The target is a thioesterase domain-containing protein from Corynebacterium.

Target sequence: MATPSVHTYRIQTRWSDFDIYGHMMNANYIELAQEARLAFAKEHIYSKGLDFIAFVRHLDVDFLRPMEFKDTTTVEVETTISQIGTTSFTTTQQVKDDQGEVAATVECVQVVIDRQQQTPRPLTEQEKDILQNTAAN

Starting nanobody, numbered sequentially along the chain: QVQLQESGGGLVQAGGSLRLSCAASGTILSNYSMGWYRQAPGKQREWVAGILRNGTTVYADFVKGRFTISRDNAKNTVFLQMNSLKPEDTAVYYCNRLNYGGRLGSLPWGKGTQVTVSS

Computed backbone of the complex, before any changes:
């Protein structure tokens, strides 16, 4: 009965992702998290032809340990849905190095938007079903 | 100084095709996830297509398979192939780094390229 609830986004690191001491710059974790959220949306939402717009209302980032250039050639971001509200949903993301160590966590609240009115709207039943099928539990 | 220059727009009849280009100076576009946006008169700029740094492409629903985003890193250029154009595709088209709902960290916007689709 367990449904796979974790989406994985992988990308090779670039020299410019790191500072002069070889540590991943803090802003790059936010960029990686954004890319992973969009990749998630492509796989689970846009692939179904849905008109889906979501704005970020809140980001909460914990920097747990530095990701080091000398030890990291690939970054992996795991994304799960941790909460589903009426007009919003929350992703919880783990940014991992090559060794599977979590360097940062990102909690992101997104609000779904009506494209014509540019205002928050309720999630549809289909959207809630998709998000529930990928939720962590 | 970072500059983005969009080109390839023009007047085309419905059902026609255009290929837009986005060239950059002062930065290396392969460092970013890149997107195409459009703005019709009286409307807000809206996302059209994106290409992530790992090559993954994503499209807004209204594209419905008609557009293809691509990049040529050697030329520091991003493209939007637009087929089966409709009058509602009429807009100024812009490229920029992809900002999925966050509105942070954009590059300086170019002037855009006008696409006009006649019925």
């Amino acid at each position: 009965m367990a449904t796979p609830s974790v989406h994985t986004y992988r990308i090779q690191t670039r020299w410019s992702d790191f500072d002069i001491y070889g540590h991943m710059m803090n802003a790059n974790y936010i960029e990686l998290a954004q890319e992973a959220r969009l990749a998630f949306a492509k796989e689970h939402i846009y692939s179904k032809g849905l008109d889906f717009i979501a704005f970020v209302r809140h980001l909460d980032v914990d920097f747990l340990r530095p990701m080091e250039f000398k030890d990291t050639t690939t970054v992996e971001v795991e994304t799960t849905i941790s909460q589903i509200g009426t007009t919003s949903f929350t992703t919880t993301q783990q940014v991992k190095d090559d060794q599977g160590e979590v360097a940062a966590t990102v909690e992101c609240v997104q609000v779904v938007i009506d494209r014509q009115q540019q205002t928050p709207r309720p999630l549809t039943e289909q959207e809630k079903d998709i998000l529930q099928n990928t939720a962590a539990n | 100084q970072v500059q983005l220059q969009e080109s390839g727009g023009g007047l085309v009849q419905a059902g026609g095709s255009l290929r837009l280009s986005c060239a950059a100076s002062g930065t290396i576009l392969s460092n970013y996830s890149m997107g195409w946006y459009r703005q019709a008169p009286g409307k807000q700029r809206e996302w059209v297509a994106g290409i992530l740094r790992n090559g993954t492409t994503v499209y807004a629903d209204f594209v419905k398979g008609r557009f293809t985003i691509s990049r040529d890193n050697a030329k520091n250029t991003v493209f939007l192939q637009m087929n089966s154009l409709k009058p509602e595709d009429t807009a100024v088209y812009y490229c920029n780094r992809l900002n999925y709902g966050g509105r942070l960290g954009s590059l300086p916007w170019g002037k855009g390229t006008q696409v006009t689709v006649s019925s």

All structures and binding effects here are computed predictions, not measurements.

Q: What does N99S do in the nanobody's CDR3?

A: Predicted binding is much weaker. N99 only grazes target Q34, and the serine variant has no reliable pose. So light a contact does not explain the loss.

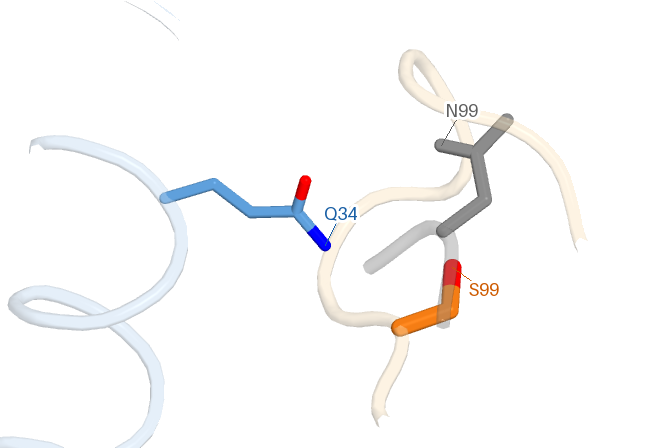
N99S beside target Q34, with the old side chain gray, the new one orange and target residues blue. Dashes in these pictures mark polar contacts in a single prediction; only those that persist from model to model count as bonds in the text.

Q: How do L52F and V58I fare together in CDR2?

A: The modelled interaction gets far weaker. Binder L52 rests against target Y9 and E35, and V58 against target L38, K42 and Y46. Both mutations add bulk, but with no dependable structure, this trial cannot separate their effects.

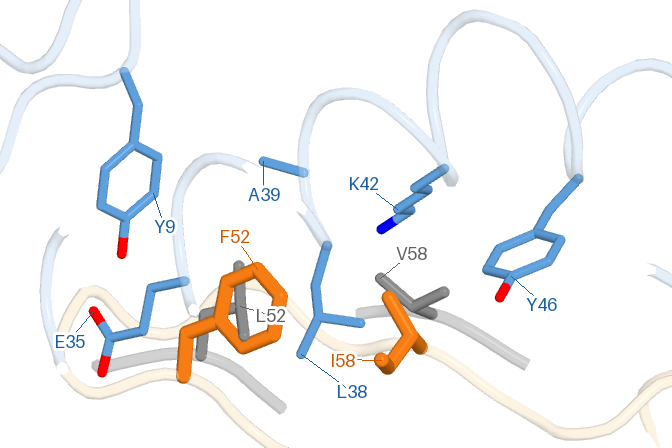
L52F and V58I with target Y9, E35, L38, A39, K42 and Y46.

Q: What follows from Y100L in CDR3?

A: Predicted binding weakens sharply. Binder Y100 lies against target Q34, R37 and L38, hydrogen-bonding to Y46 and, through its backbone, to Q34. The variant cannot be placed reliably, but leucine lacks the broad ring and hydroxyl that seem to suit this partly polar patch.

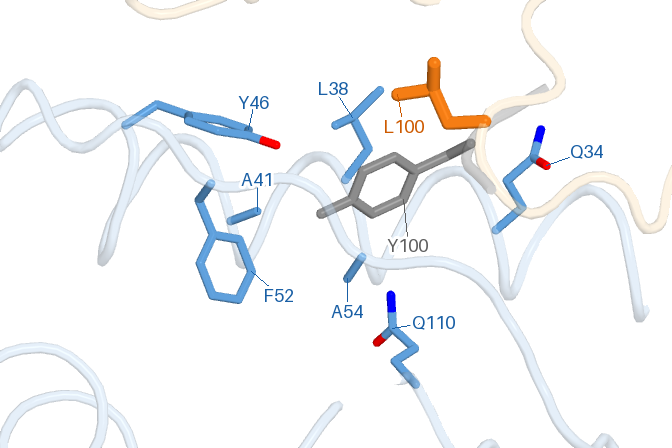
Y100L laid onto the earlier pose, near target Q34, L38, A41 and Y46.

Q: And L52F alone?

A: The modelled interaction is much weaker. Phenylalanine keeps leucine's contacts with target Y9 and E35 and also reaches L38, A39 and K42. However, binder R53 stops packing against target E35, and binder V58 loses target L38. The ring may gain its contacts by displacing its neighbors.

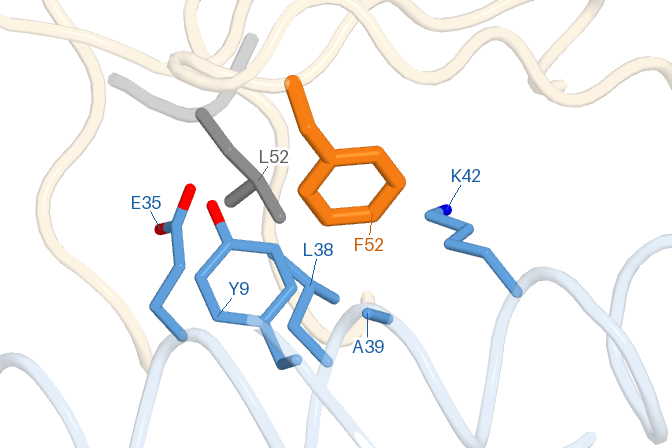
L52F among target Y9, E35, L38, A39 and K42.

Q: What happens with T56L and Y59V in CDR2?

A: Together they make predicted binding far weaker. Binder T56 leans on target K42, while Y59 only brushes target Y46. Both mutations remove a hydroxyl and change the side chain's shape, but no trustworthy pose shows which matters.

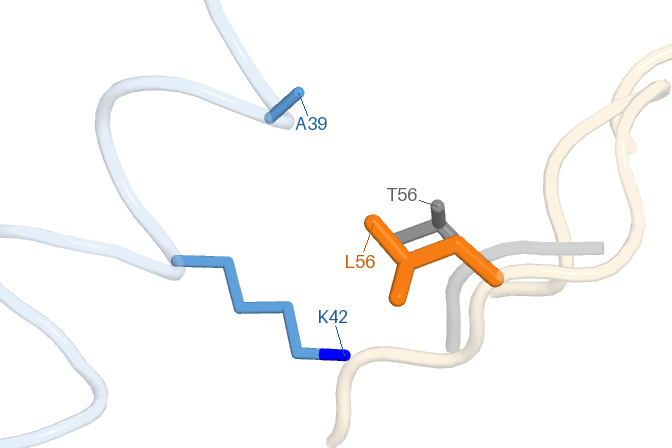
T56L laid onto the earlier pose, beside target A39 and K42.

Q: How does G101Y affect the design?

A: The modelled interaction weakens greatly. Binder G101, in CDR3, forms a backbone-to-backbone hydrogen bond with V56 on a target strand. The variant's pose is uncertain; glycine probably permits a close approach or backbone turn that tyrosine hinders.

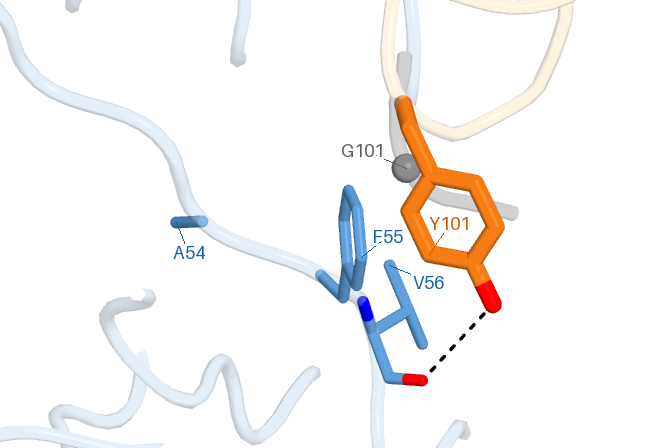
G101Y near target A54, F55 and V56.

Q: What about R53M in CDR2?

A: Predicted binding is far weaker. Binder R53 forms salt bridges with target D17 and E35, despite the like charge of target R14 nearby. No reliable pose emerges with methionine, which is long but neutral, suggesting that these acids favor a positive partner.

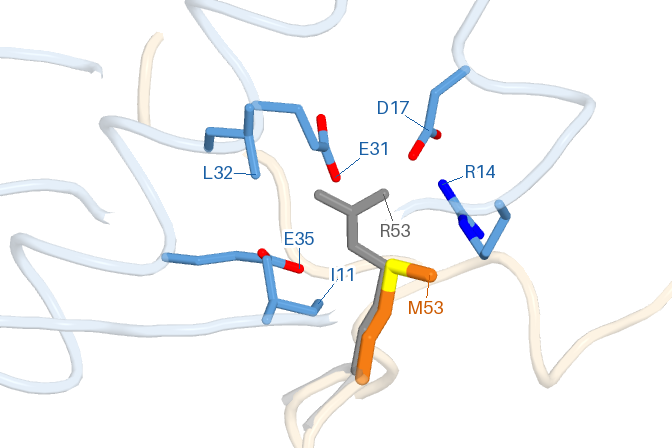
R53M laid onto the earlier pose, near target R14, D17 and E35.

Q: What comes of pairing S33M in CDR1 with Y100W in CDR3?

A: Predicted binding is about unchanged, and the starting nanobody remains the working design. Binder position 33 trades a hydrogen bond to target E35 for packing against Q34 and E35. W100 keeps the hydrogen bonds to target Q34 and Y46, stays against R37 and L38, and shifts its other packing from Q34 to A41 and Y46. A large aromatic hydrogen-bond donor seems tolerated, though the mutations could offset each other.

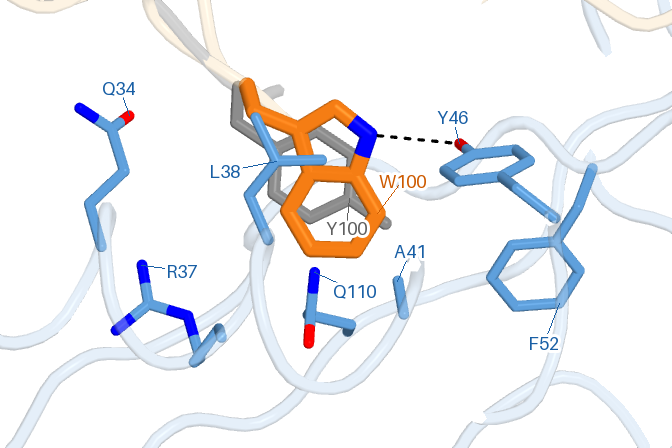
Y100W with target Q34, R37, L38, A41 and Y46.

Q: How does Y100H compare?

A: The modelled interaction gets much weaker, with no dependable pose. Histidine is aromatic and can hydrogen-bond, but it is smaller and more polar than tyrosine or tryptophan. It may cover target L38 poorly or fall short of target Y46.

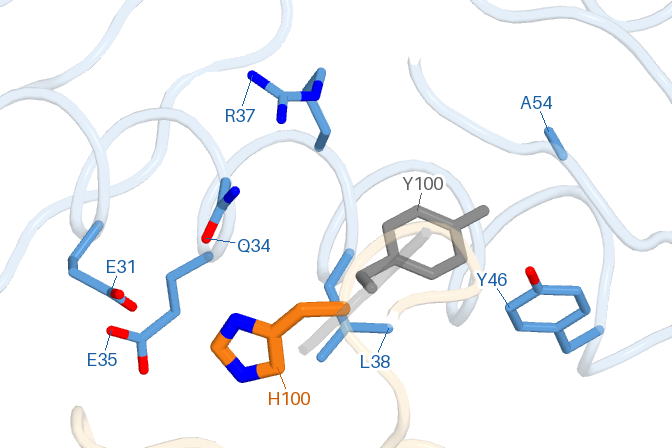
Y100H near target Q34, R37, L38 and Y46.

Q: What does Y59M do in CDR2?

A: Predicted binding is stronger, and this becomes the working design. Methionine, like tyrosine, only skims target Y46. Elsewhere, binder N31 gains a hydrogen bond to target S16, and the backbone of binder S33 gains one to target E31. Against that, binder W47 leaves target Y46, and binder R38 nears the like-charged target R115. The benefit may be indirect, through a shift in how the nanobody sits.

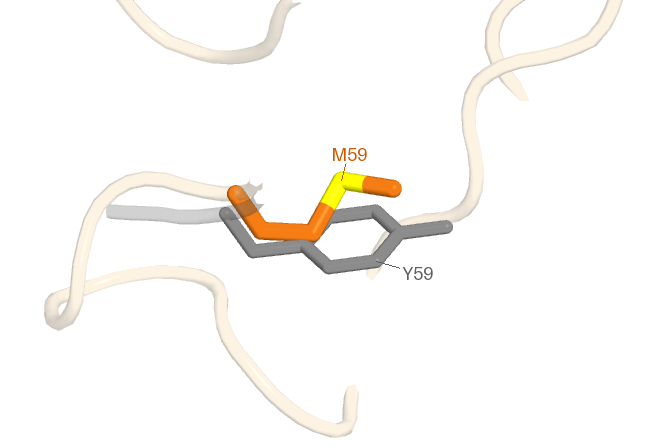
Y59M, with no target residue close enough to be drawn.

Q: With M59 in place, what does L98I do in CDR3?

A: It leaves the modelled interaction far weaker. Binder L98 packs against target L38 and hydrogen-bonds through its backbone to target Q34. The variant has no reliable pose, but isoleucine branches closer to the backbone, which could disturb both contacts.

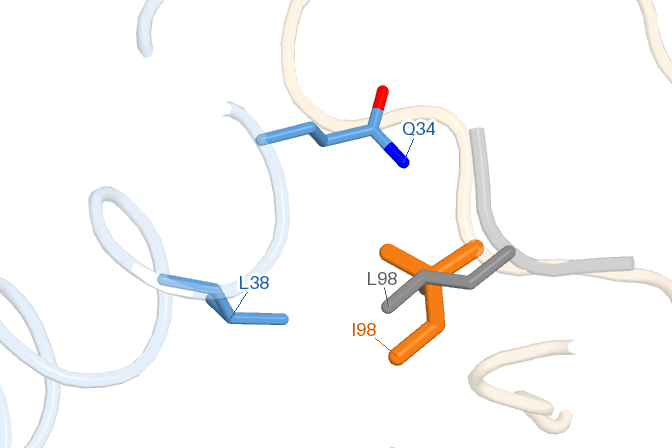
L98I beside target Q34 and L38.

Q: How does V58I fare by itself?

A: Predicted binding is much weaker. Isoleucine touches the same target residues as valine: L38, K42 and Y46. Binder L104 gains target I30, but binder L52 loses target Y9 and binder R53 stops packing against target E31. The extra carbon may push CDR2 out of position.

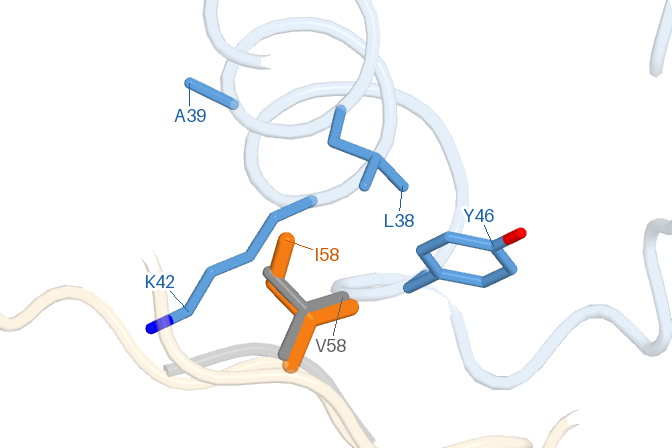
V58I with target L38, A39, K42 and Y46.

Q: What about T57W in CDR2 with L104I in CDR3?

A: The modelled interaction becomes far weaker. Binder T57 hydrogen-bonds through its backbone to target K42, and L104 lies against target E31 and Q34. Tryptophan's bulk or isoleucine's branching could interfere, but the variant's pose is unresolved and neither is tested alone.

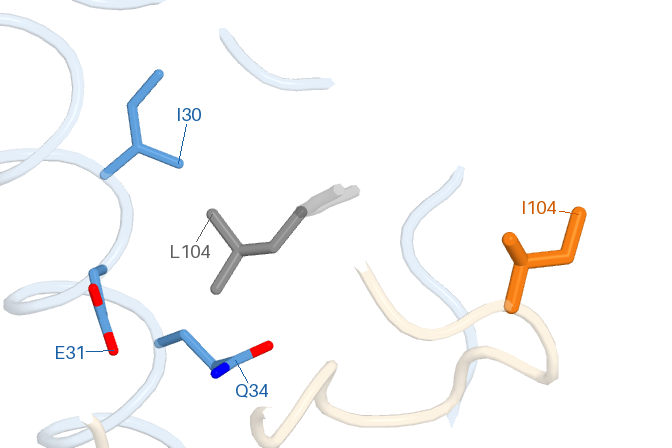
L104I laid onto the earlier pose, near target I30, E31 and Q34.

Q: What is the effect of L52Q?

A: Much weaker binding is predicted, without a reliable pose. Glutamine puts a polar amide where binder L52 meets target Y9 and E35. Taken with the phenylalanine result, this suggests that the site prefers a nonpolar side chain of moderate size.

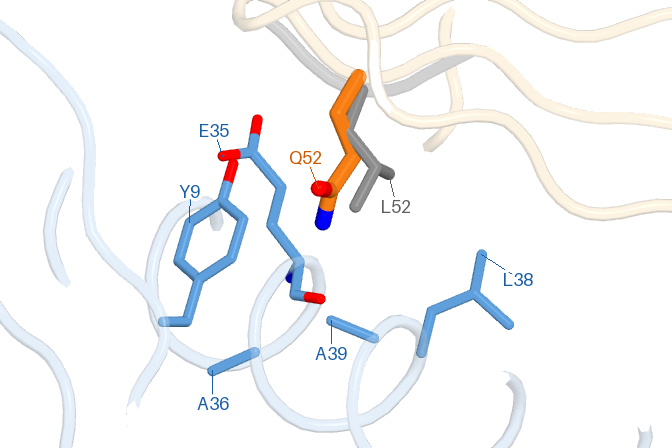
L52Q laid onto the earlier pose, near target Y9, E35, L38 and A39.

Q: How do N54D in CDR2 and L104F in CDR3 fare?

A: The pair greatly weakens the modelled interaction. Binder N54 packs against target Y9 and I11 and hydrogen-bonds to the backbone of R10. Aspartate loses the amide's ability to donate a hydrogen bond, while phenylalanine may crowd target E31 and Q34. With no dependable structure, either could be responsible.

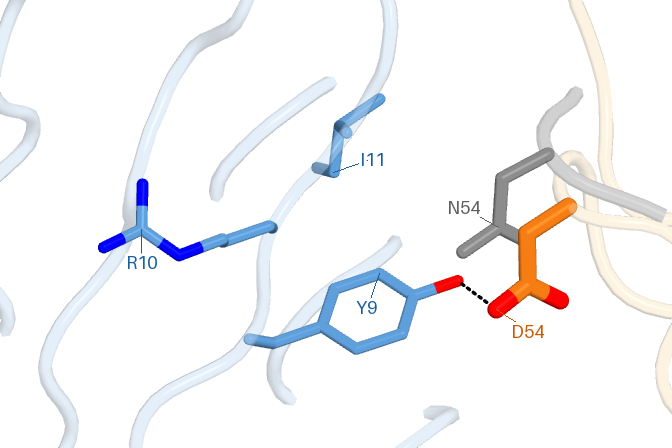
N54D beside target Y9, R10 and I11.

Q: What happens with S33G in CDR1 and R103G in CDR3?

A: Predicted binding gets stronger, and both mutations join M59 in the working design. Binder S33 had hydrogen-bonded to target E31 and E35; G33 bonds only to E35, through its backbone. Binder R103 had packed against target V56 and hydrogen-bonded to the backbone of V56 and R57, whereas G103 just brushes target I30, E31 and Q34.

Meanwhile, binder L52 gains target A39. Binder R53 gains target I11 and swaps its salt bridge with E35 for a backbone hydrogen bond, losing contacts with target N28 and E31. The glycines may let the loops settle against the helix, but neither can be credited alone.

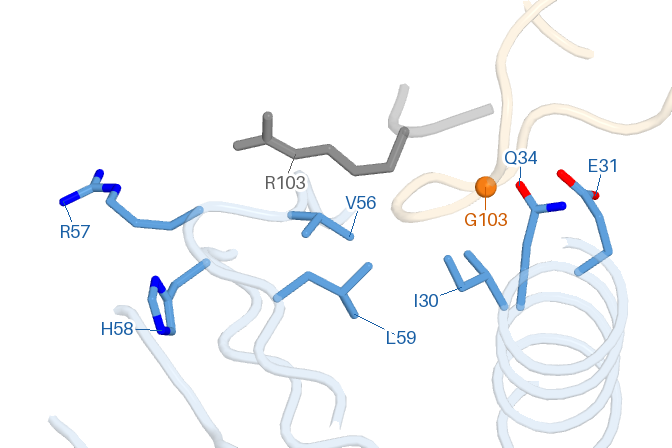
R103G with target I30, E31, Q34, V56 and R57.

Q: What do L52W and R53L do in CDR2?

A: The modelled interaction is far weaker, and no reliable pose emerges. Tryptophan enlarges binder position 52, set against target Y9, E35 and A39, while leucine at 53 cannot form the salt bridge with target D17. Both fit the earlier single-mutation results, though their shares are unknown.

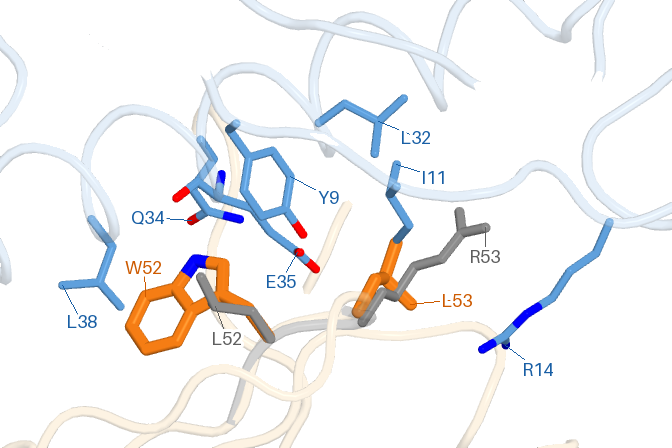
L52W and R53L laid onto the earlier pose, near target Y9, I11, R14 and E35.

The best design overall carries S33G, Y59M and R103G. Its predicted binding is much stronger than the starting nanobody's, and its modelled interface is moderately confident.

Final sequence: QVQLQESGGGLVQAGGSLRLSCAASGTILSNYGMGWYRQAPGKQREWVAGILRNGTTVMADFVKGRFTISRDNAKNTVFLQMNSLKPEDTAVYYCNRLNYGGGLGSLPWGKGTQVTVSS

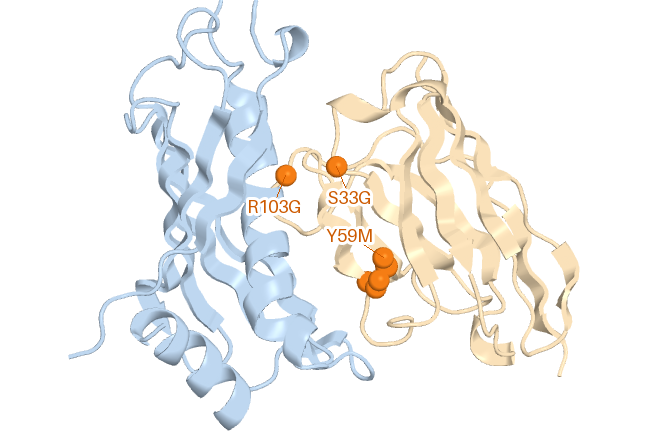
The final complex, with the target pale blue, the binder pale orange and side chains that differ from the start as orange spheres.

Q: What does this target want from a binder?

A: The predictions favor a close fit along the target helix bearing E31, Q34, E35, L38 and K42. In the binder's CDR2, they favor leucine at 52 against target Y9, compact valine at 58 against target L38 and Y46, and positive arginine at 53 facing target D17. In CDR3, they favor leucine at 98 and a large aromatic at 100 over target L38, with glycine at 101. Tyrosine is retained at 100, and tryptophan appears tolerated alongside S33M. N99 is also preferred to serine, for unclear reasons.

The model also uses salt bridges from binder R97 to target E31 and from binder E46 to target R115, both untested by mutation. Methionine at binder 59 and the paired glycines at 33 and 103 are favored, perhaps indirectly.

The predictions argue against extra bulk at binder 52, 58 or 101, a polar residue at 52, loss of charge at 53, isoleucine at 98 and smaller side chains at 100. Here, touching more of the target does not by itself strengthen predicted binding.